Substitutions in a nanobody against a lipocalin-like protein

The target was a lipocalin-like domain-containing protein from Flavobacteriaceae.

Target sequence: MKTIKLINILLVVLFTFSCSSDDHCSDSSLPTTLDLLTSGTWYLESVSYDIITACEKETSIDFMADGSAIIKGTDESLDGCVLLEVVNTTYTLVGSTININLIDDNLLGVITYDASLQTLILTENGGGLITFDKIQG

Starting nanobody, numbered sequentially along the chain: EVQLVESGGGLVQPGGSLRLSCAASGRTFSLLRIGWFRQAPGQEREFVALIRLRSDRTDYSDSAKGRFTISRDNAKNTVYLQMNSLKPEDTGVYFCAARESVIRPPSYWGQGTQVTVSS

Co-folded model of the target and the binder:
């Protein structure tokens, strides 16, 4: 336990020591797009040309570091808000450009992150915006 | 894959009515919603109305509320837009569109049907 903590502290110190000599450290401490994608479950918040309900905001995507993704889609039904589908799929990421495989389709666009709102924004090639956050609902 | 075919457009005087139809064919069981959009010359395509296929809940743009009604006939895989009290500013090409995913924008679009409201 203490030896592992010392190693972790040394790794942090070595990382921060490299940063202490210039402004490069602030850039190297920023999460990558992959870090953000894989940081836990992302919930749908908005789509720029559509109206979504509290039920539809329970829709989620989980990205795994191995390039797999799980989409859990919710929608309103006569019986209330239901889980319609669980889609096990894949994605590719080159820089900030993501391609998520959907059934008979692909979602291709650029990921940006708004740290003040803690939101992940996918801008599709056609100009549509799809916003995710960490809040279920 | 899904195909959408609009019909029912035409020329009408202000205050008149039209009913548009959007016939869906193909793998329609996976669709979550069907909506209507319109585009006037030189303008961006704008939302008009939608119906959620699992709940029958509907939403309308501000310009459509109170004048337009969206409905469906599951037996015919057809969605209707009843447009009443039509105004010249309702003129445009009306497209139906469908979505299979809550995350993704509408992926299936019809060819459009022209609606012209003029005296």
């Amino acid at each position: 336990m203490k030896t592992i903590k010392l190693i972790n502290i040394l790794l942090v110190v070595l990382f921060t020591f490299s940063c202490s000599s210039d402004d490069h450290c602030s850039d190297s401490s920023l999460p990558t797009t992959l870090d953000l994608l894989t940081s836990g479950t992302w919930y749908l918040e908005s789509v720029s040309y559509d109206i979504i309900t509290a039920c539809e905001k329970e829709t989620s995507i989980d990205f795994m570091a191995d390039g797999s993704a799980i989409i859990k889609g919710t929608d309103e039904s006569l019986d209330g808000c239901v889980l319609l589908e669980v889609v096990n799929t894949t994605y590719t990421l080159v820089g900030s450009t993501i391609n998520i495989n959907l059934i008979d389709d692909n979602l291709l666009g650029v990921i940006t992150y708004d740290a003040s709102l803690q939101t992940l924004i996918l801008t599709e090639n056609g100009g549509g915006l799809i916003t995710f956050d960490k809040i279920q609902g | 894959e899904v195909q959408l075919v609009e019909s029912g457009g035409g020329l009408v005087q202000p205050g008149g009515s039209l009913r548009l139809s959007c016939a869906a064919s193909g793998r329609t069981f996976s669709l979550l919603r069907i909506g209507w959009f319109r585009q006037a010359p030189g303008q961006e395509r704008e939302f008009v109305a939608l119906i959620r296929l699992r709940s029958d809940r509907t939403d309308y743009s501000d310009s459509a509320k109170g004048r337009f009604t969206i409905s469906r006939d599951n037996a015919k895989n057809t969605v209707y837009l009843q447009m009443n009290s039509l105004k010249p500013e309702d003129t445009g090409v009306y497209f139906c569109a469908a979505r299979e995913s809550v995350i993704r924008p509408p992926s299936y679009w019809g060819q459009g049907t022209q609606v012209t409201v003029s005296s």

However plausible they seem, all the structures and binding effects here were computed, not measured.

The model suggested that Leu50Asn, in the binder's CDR2, raised affinity for the target. Leucine had only grazed the target's Asp50, whereas asparagine hydrogen-bonded to it. Elsewhere, the binder's Arg33 and Arg52 gained salt bridges to the target's Asp75 and Glu76, respectively. A small polar side chain probably suited this acidic neighborhood better than a greasy one. This mutant became the parent, the design on which further substitutions were made.

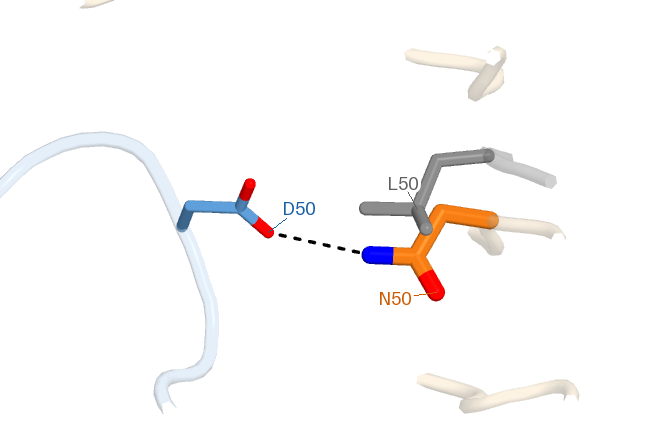
Leu50Asn beside the target's Asp50, with the old side chain in gray, the new one in orange and target residues in blue. Dashes in these pictures mark polar contacts in a single prediction; some don't hold up in repeat predictions, and the text doesn't count them.

Given Arg54Asp, also in CDR2, the binder was predicted to bind worse than the parent. Arginine had rested against the target's Leu84 and shared a backbone hydrogen bond with its Leu78. The mutant could not be placed reliably on the target, so its contacts offered no explanation, though a short, negative side chain seemed a poor match for such an acidic surface.

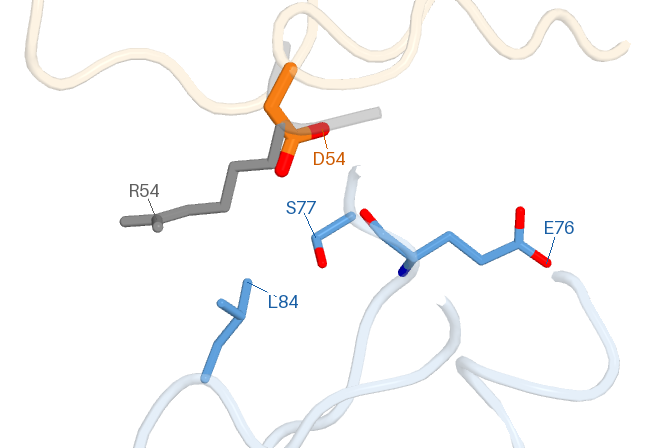
Arg54Asp with the target's Glu76, Ser77 and Leu84.

Next door, Ser55Arg came out as a predicted step back from the parent. Serine had nestled against the target's Glu76 and Ser77, and with arginine there was again no dependable model of the complex. A positive charge near a glutamate looked attractive on paper, but the side chain may have been too large.

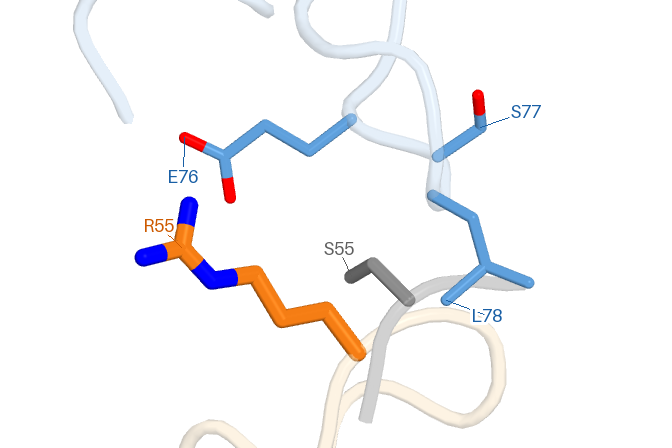
Ser55Arg with the target's Glu76, Ser77 and Leu78.

With Ser55Met and the CDR3 substitution Arg104Tyr together, the binder's affinity was expected to fall. Methionine kept the contact with the target's Glu76 but not Ser77. Tyrosine still touched the target's Leu102, but gave up arginine's contact with Leu107 and salt bridge to Asp105. The binder's Arg52 and Arg57 also lost their salt bridges to the target's Glu76. Neither substitution could be blamed individually.

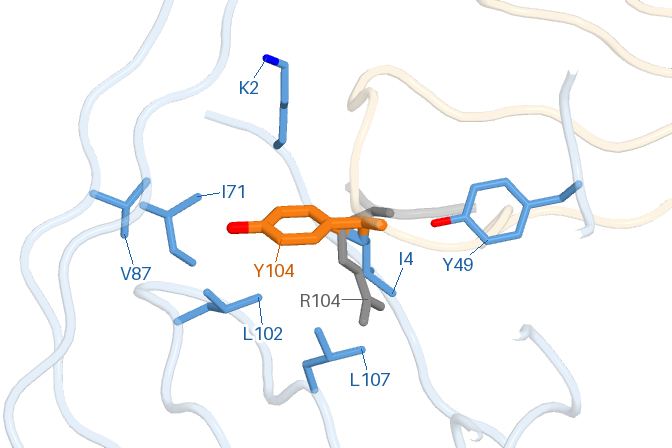
Arg104Tyr among target residues including Tyr49, Ile71, Leu102 and Leu107.

Our calculations indicated that Ser55Leu disfavored complex formation. Leucine touched the target's Glu76 and Ser77 just as serine had, but its surroundings changed. The binder's Arg54 gained a salt bridge to the target's Asp75, while both it and the binder's Leu32 lost contact with the target's Leu84. Every larger residue tried at position 55 had come in a poorer mutant, suggesting that bulk there disturbed the loop's fit.

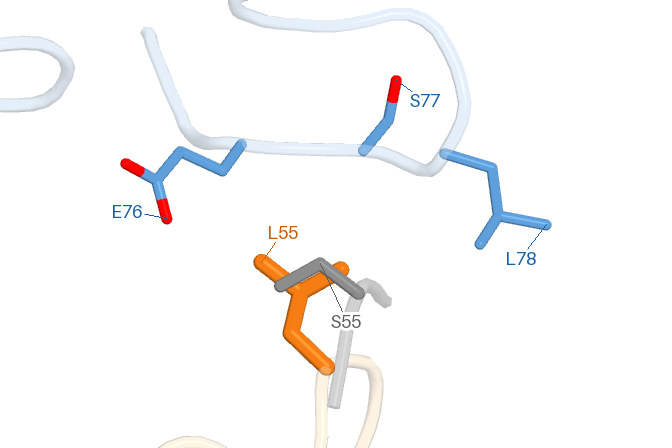
Ser55Leu with the target's Glu76, Ser77 and Leu78.

Per the model, pairing Asn50Gln with Pro105Ser in CDR3 probably lowered affinity. Glutamine preserved the hydrogen bond to the target's Asp50. Proline had leaned on the target's Tyr49 and Glu124, and serine formed hydrogen bonds with both. Against that, the binder's Arg52 lost its salt bridge to the target's Glu76, and its Arg104 left the target's Leu107. Losing proline's rigidity may have mattered, though the pairing left the cause open.

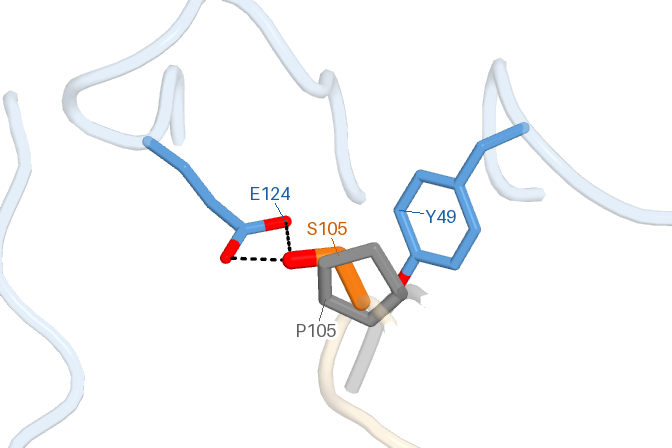
Pro105Ser with the target's Tyr49 and Glu124.

The model suggested that Glu100Arg and Arg104Gly, both in CDR3, left affinity higher than before. Glutamate had made no lasting contact, whereas the new Arg100 formed a salt bridge with the target's Glu85 and lay against its Ile103. Glycine surrendered the old arginine's contacts with the target's Leu102, Leu107 and Asp105, but its backbone hydrogen-bonded to Tyr49. The binder's Arg99 and Tyr108 also reached the target's Glu56 and Asp104, respectively.

The charge reversal plausibly suited the acidic surface, and glycine may have let the loop settle differently, but their shares could not be separated. Both were carried into the new parent.

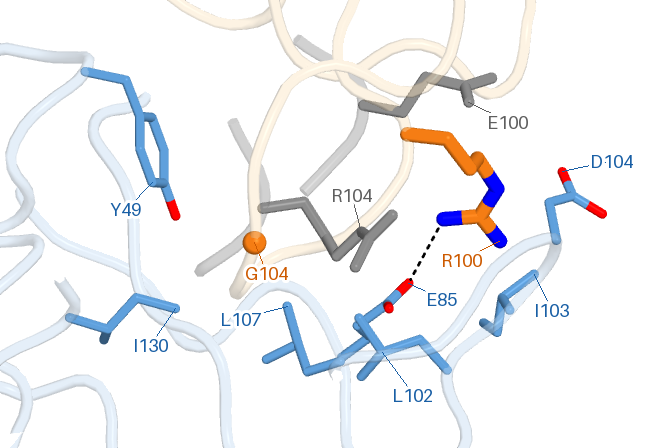
Glu100Arg and Arg104Gly among target residues including Tyr49, Glu85, Leu102, Ile103 and Leu107.

Given Arg54Glu, the binder was predicted to hold the target less well than this parent. Glutamate kept arginine's contact with the target's Leu84, although the binder's Arg100 slipped away from the target's Ile103. Touching Leu84 was apparently not enough. As with aspartate, exchanging a positive charge for a negative one near the target's Glu76 was a likely cost.

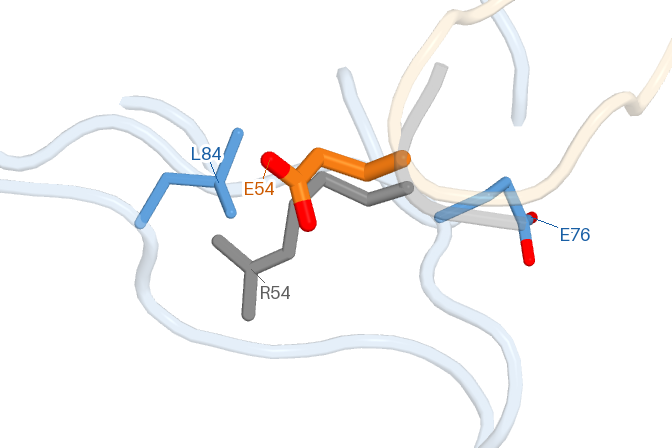
Arg54Glu with the target's Glu76 and Leu84.

Tyr108His, at the end of CDR3, was a computed regression from the parent. Tyrosine had hydrogen-bonded to the target's Asp104, while histidine found no stable partner, perhaps because it could not reach as far. The binder also lost the salt bridge from Arg99 to the target's Glu56 and the contact from Arg100 to the target's Ile103.

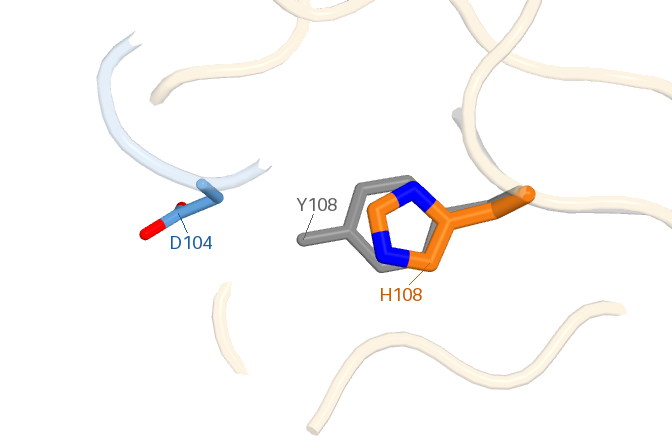
Tyr108His with the target's Asp104.

Should the binder carry both Arg54Glu and Gly104Asp, the model forecast, its affinity would fall sharply. This time Glu54 lost the target's Leu84 altogether. At position 104, glycine's backbone hydrogen bond to the target's Tyr49 disappeared, and the aspartate lay against the target's Leu102, close to the like charge of its Asp105. Arg54Glu alone had done less damage, so the aspartate probably added to the loss, plausibly through repulsion.

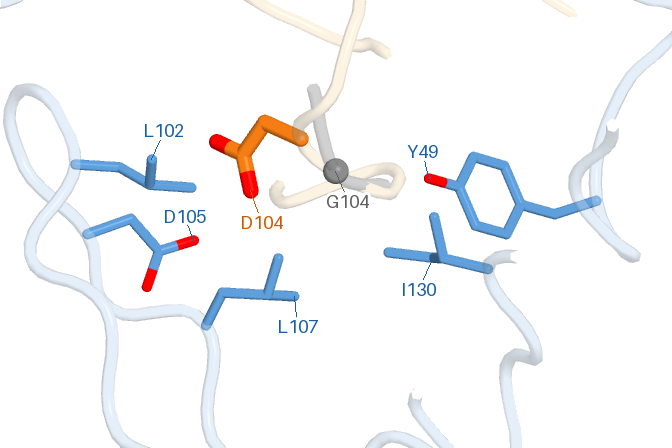
Gly104Asp with the target's Tyr49, Leu102, Asp105, Leu107 and Ile130.

Our calculations indicated that Ile103Phe, in the binder's CDR3, worked against complex formation. Isoleucine had sat against the target's Thr59 and Ile71. Phenylalanine kept these contacts and extended to Leu102, Leu107 and Phe132. The contacts did not explain the result, since an aromatic ring in this largely hydrophobic pocket looked like a reasonable match.

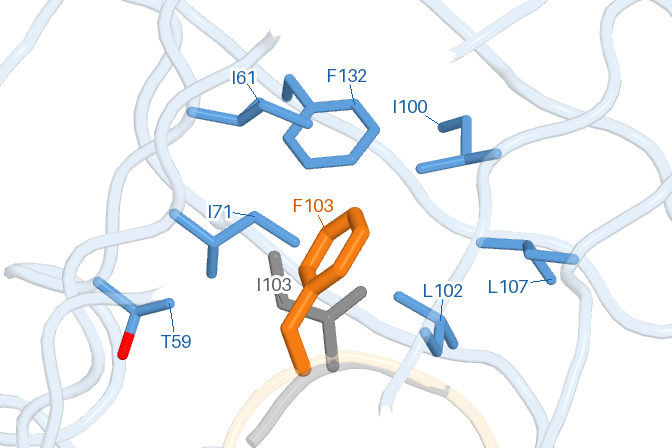
Ile103Phe among target residues including Thr59, Ile71, Leu102, Leu107 and Phe132.

According to the model, Arg54Gly probably reduced affinity. Without a side chain, the position lost its hold on the target's Leu84, and new CDR3 contacts with the target's Phe132 and Asp105 did not compensate. Because glycine is uncharged, repulsion could not be the whole story at position 54. Arginine itself seemed to contribute, perhaps by combining length with positive charge.

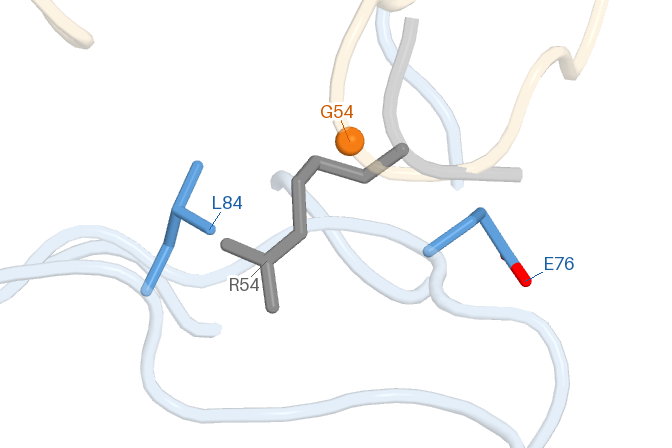
Arg54Gly with the target's Glu76 and Leu84.

The model suggested that Pro105Gln left affinity lower than the parent's. Glutamine stayed against the target's Tyr49 but lost proline's contact with Glu124. Together with the earlier serine mutant, this hinted that proline's compact ring and constrained backbone served better here than a flexible polar side chain.

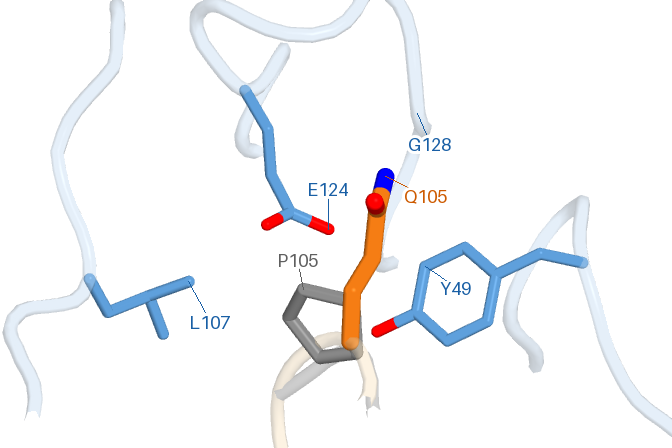
Pro105Gln with the target's Tyr49, Leu107, Glu124 and Gly128.

Given Asn50Thr, the binder was expected to bind about as well as the parent. Threonine only brushed the target's Asp50, without asparagine's hydrogen bond, and the binder's Arg33 and Arg99 lost salt bridges to the target's Asp75 and Glu56, respectively. The hydrogen bond therefore seemed dispensable, and asparagine's advantage over leucine may have owed more to being small and polar. The parent kept Asn50.

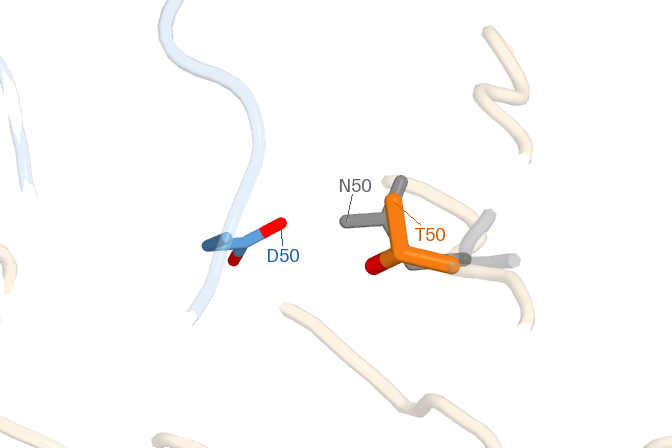
Asn50Thr with the target's Asp50.

Ser101Asp, in CDR3, came out as a predicted improvement on the parent. Serine had made only glancing contact with the target's Leu102 and Ile103. Aspartate settled against both and against Asp104, and hydrogen-bonded to the backbone of the target's Ile103, Asp104 and Asp105. The binder's Ser107 also gained a hydrogen bond to the target's Asp105, while its Arg57 lost a salt bridge to Glu76. A carboxylate can accept hydrogen bonds from a run of backbone amides, which probably explained why a negative charge was welcome in this acidic loop. The substitution was kept.

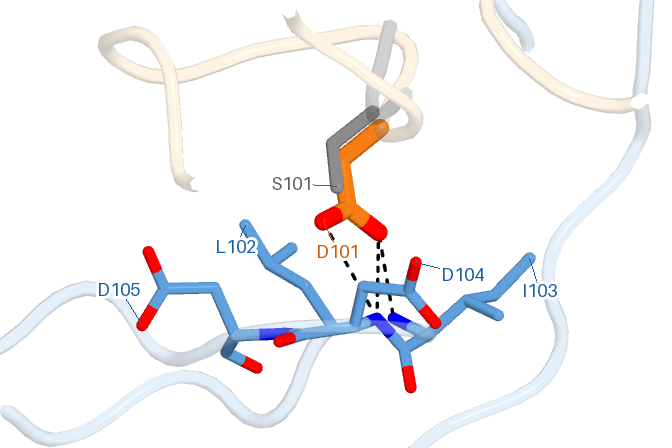
Ser101Asp with the target's Leu102, Ile103, Asp104 and Asp105.

That mutant was the best design overall, carrying Leu50Asn, Glu100Arg, Ser101Asp and Arg104Gly. Its interface was modelled with confidence, and it was predicted to bind far better than the starting nanobody.

Final sequence: EVQLVESGGGLVQPGGSLRLSCAASGRTFSLLRIGWFRQAPGQEREFVANIRLRSDRTDYSDSAKGRFTISRDNAKNTVYLQMNSLKPEDTGVYFCAARRDVIGPPSYWGQGTQVTVSS

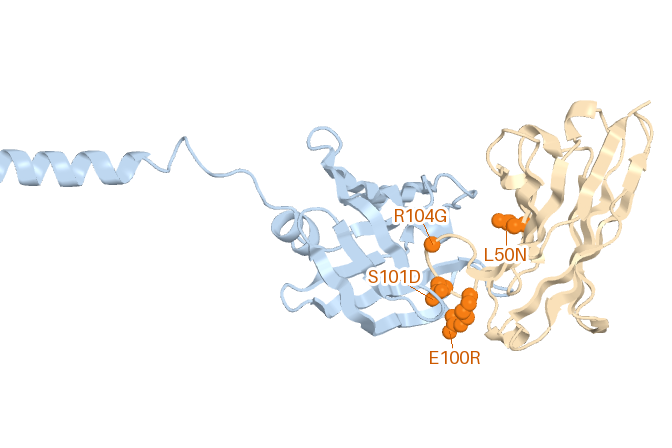
The final complex, with the target in pale blue, the binder in pale orange and the side chains that differ from the start as orange spheres.

Taken together, the predictions favored a binder that met this target's acidic surface with well-placed arginines. The binder's Arg33 and Arg52, though never varied, paired with the target's Glu56 and Asp75, and Arg100 paired with its Glu85. In CDR2, the preference was for a small polar residue at position 50, arginine at 54 against the target's Leu84, and a small serine at 55.

In CDR3, the predictions favored aspartate at 101 to grip the backbone of the target's residues 103 to 105, and isoleucine at 103 against its Ile71, Leu102 and Leu107. Glycine at 104, tested only alongside Arg100, and proline at 105 met the target's Tyr49, while tyrosine at 108 reached its Asp104.

The predictions argued against acidic residues at binder positions 54 and 104, glycine at 54, bulk at 55, phenylalanine at 103, and replacing Pro105 or Tyr108 with the residues tried. Extra contacts alone did not guarantee a predicted gain, and added negative charge helped only where backbone groups were positioned to receive it.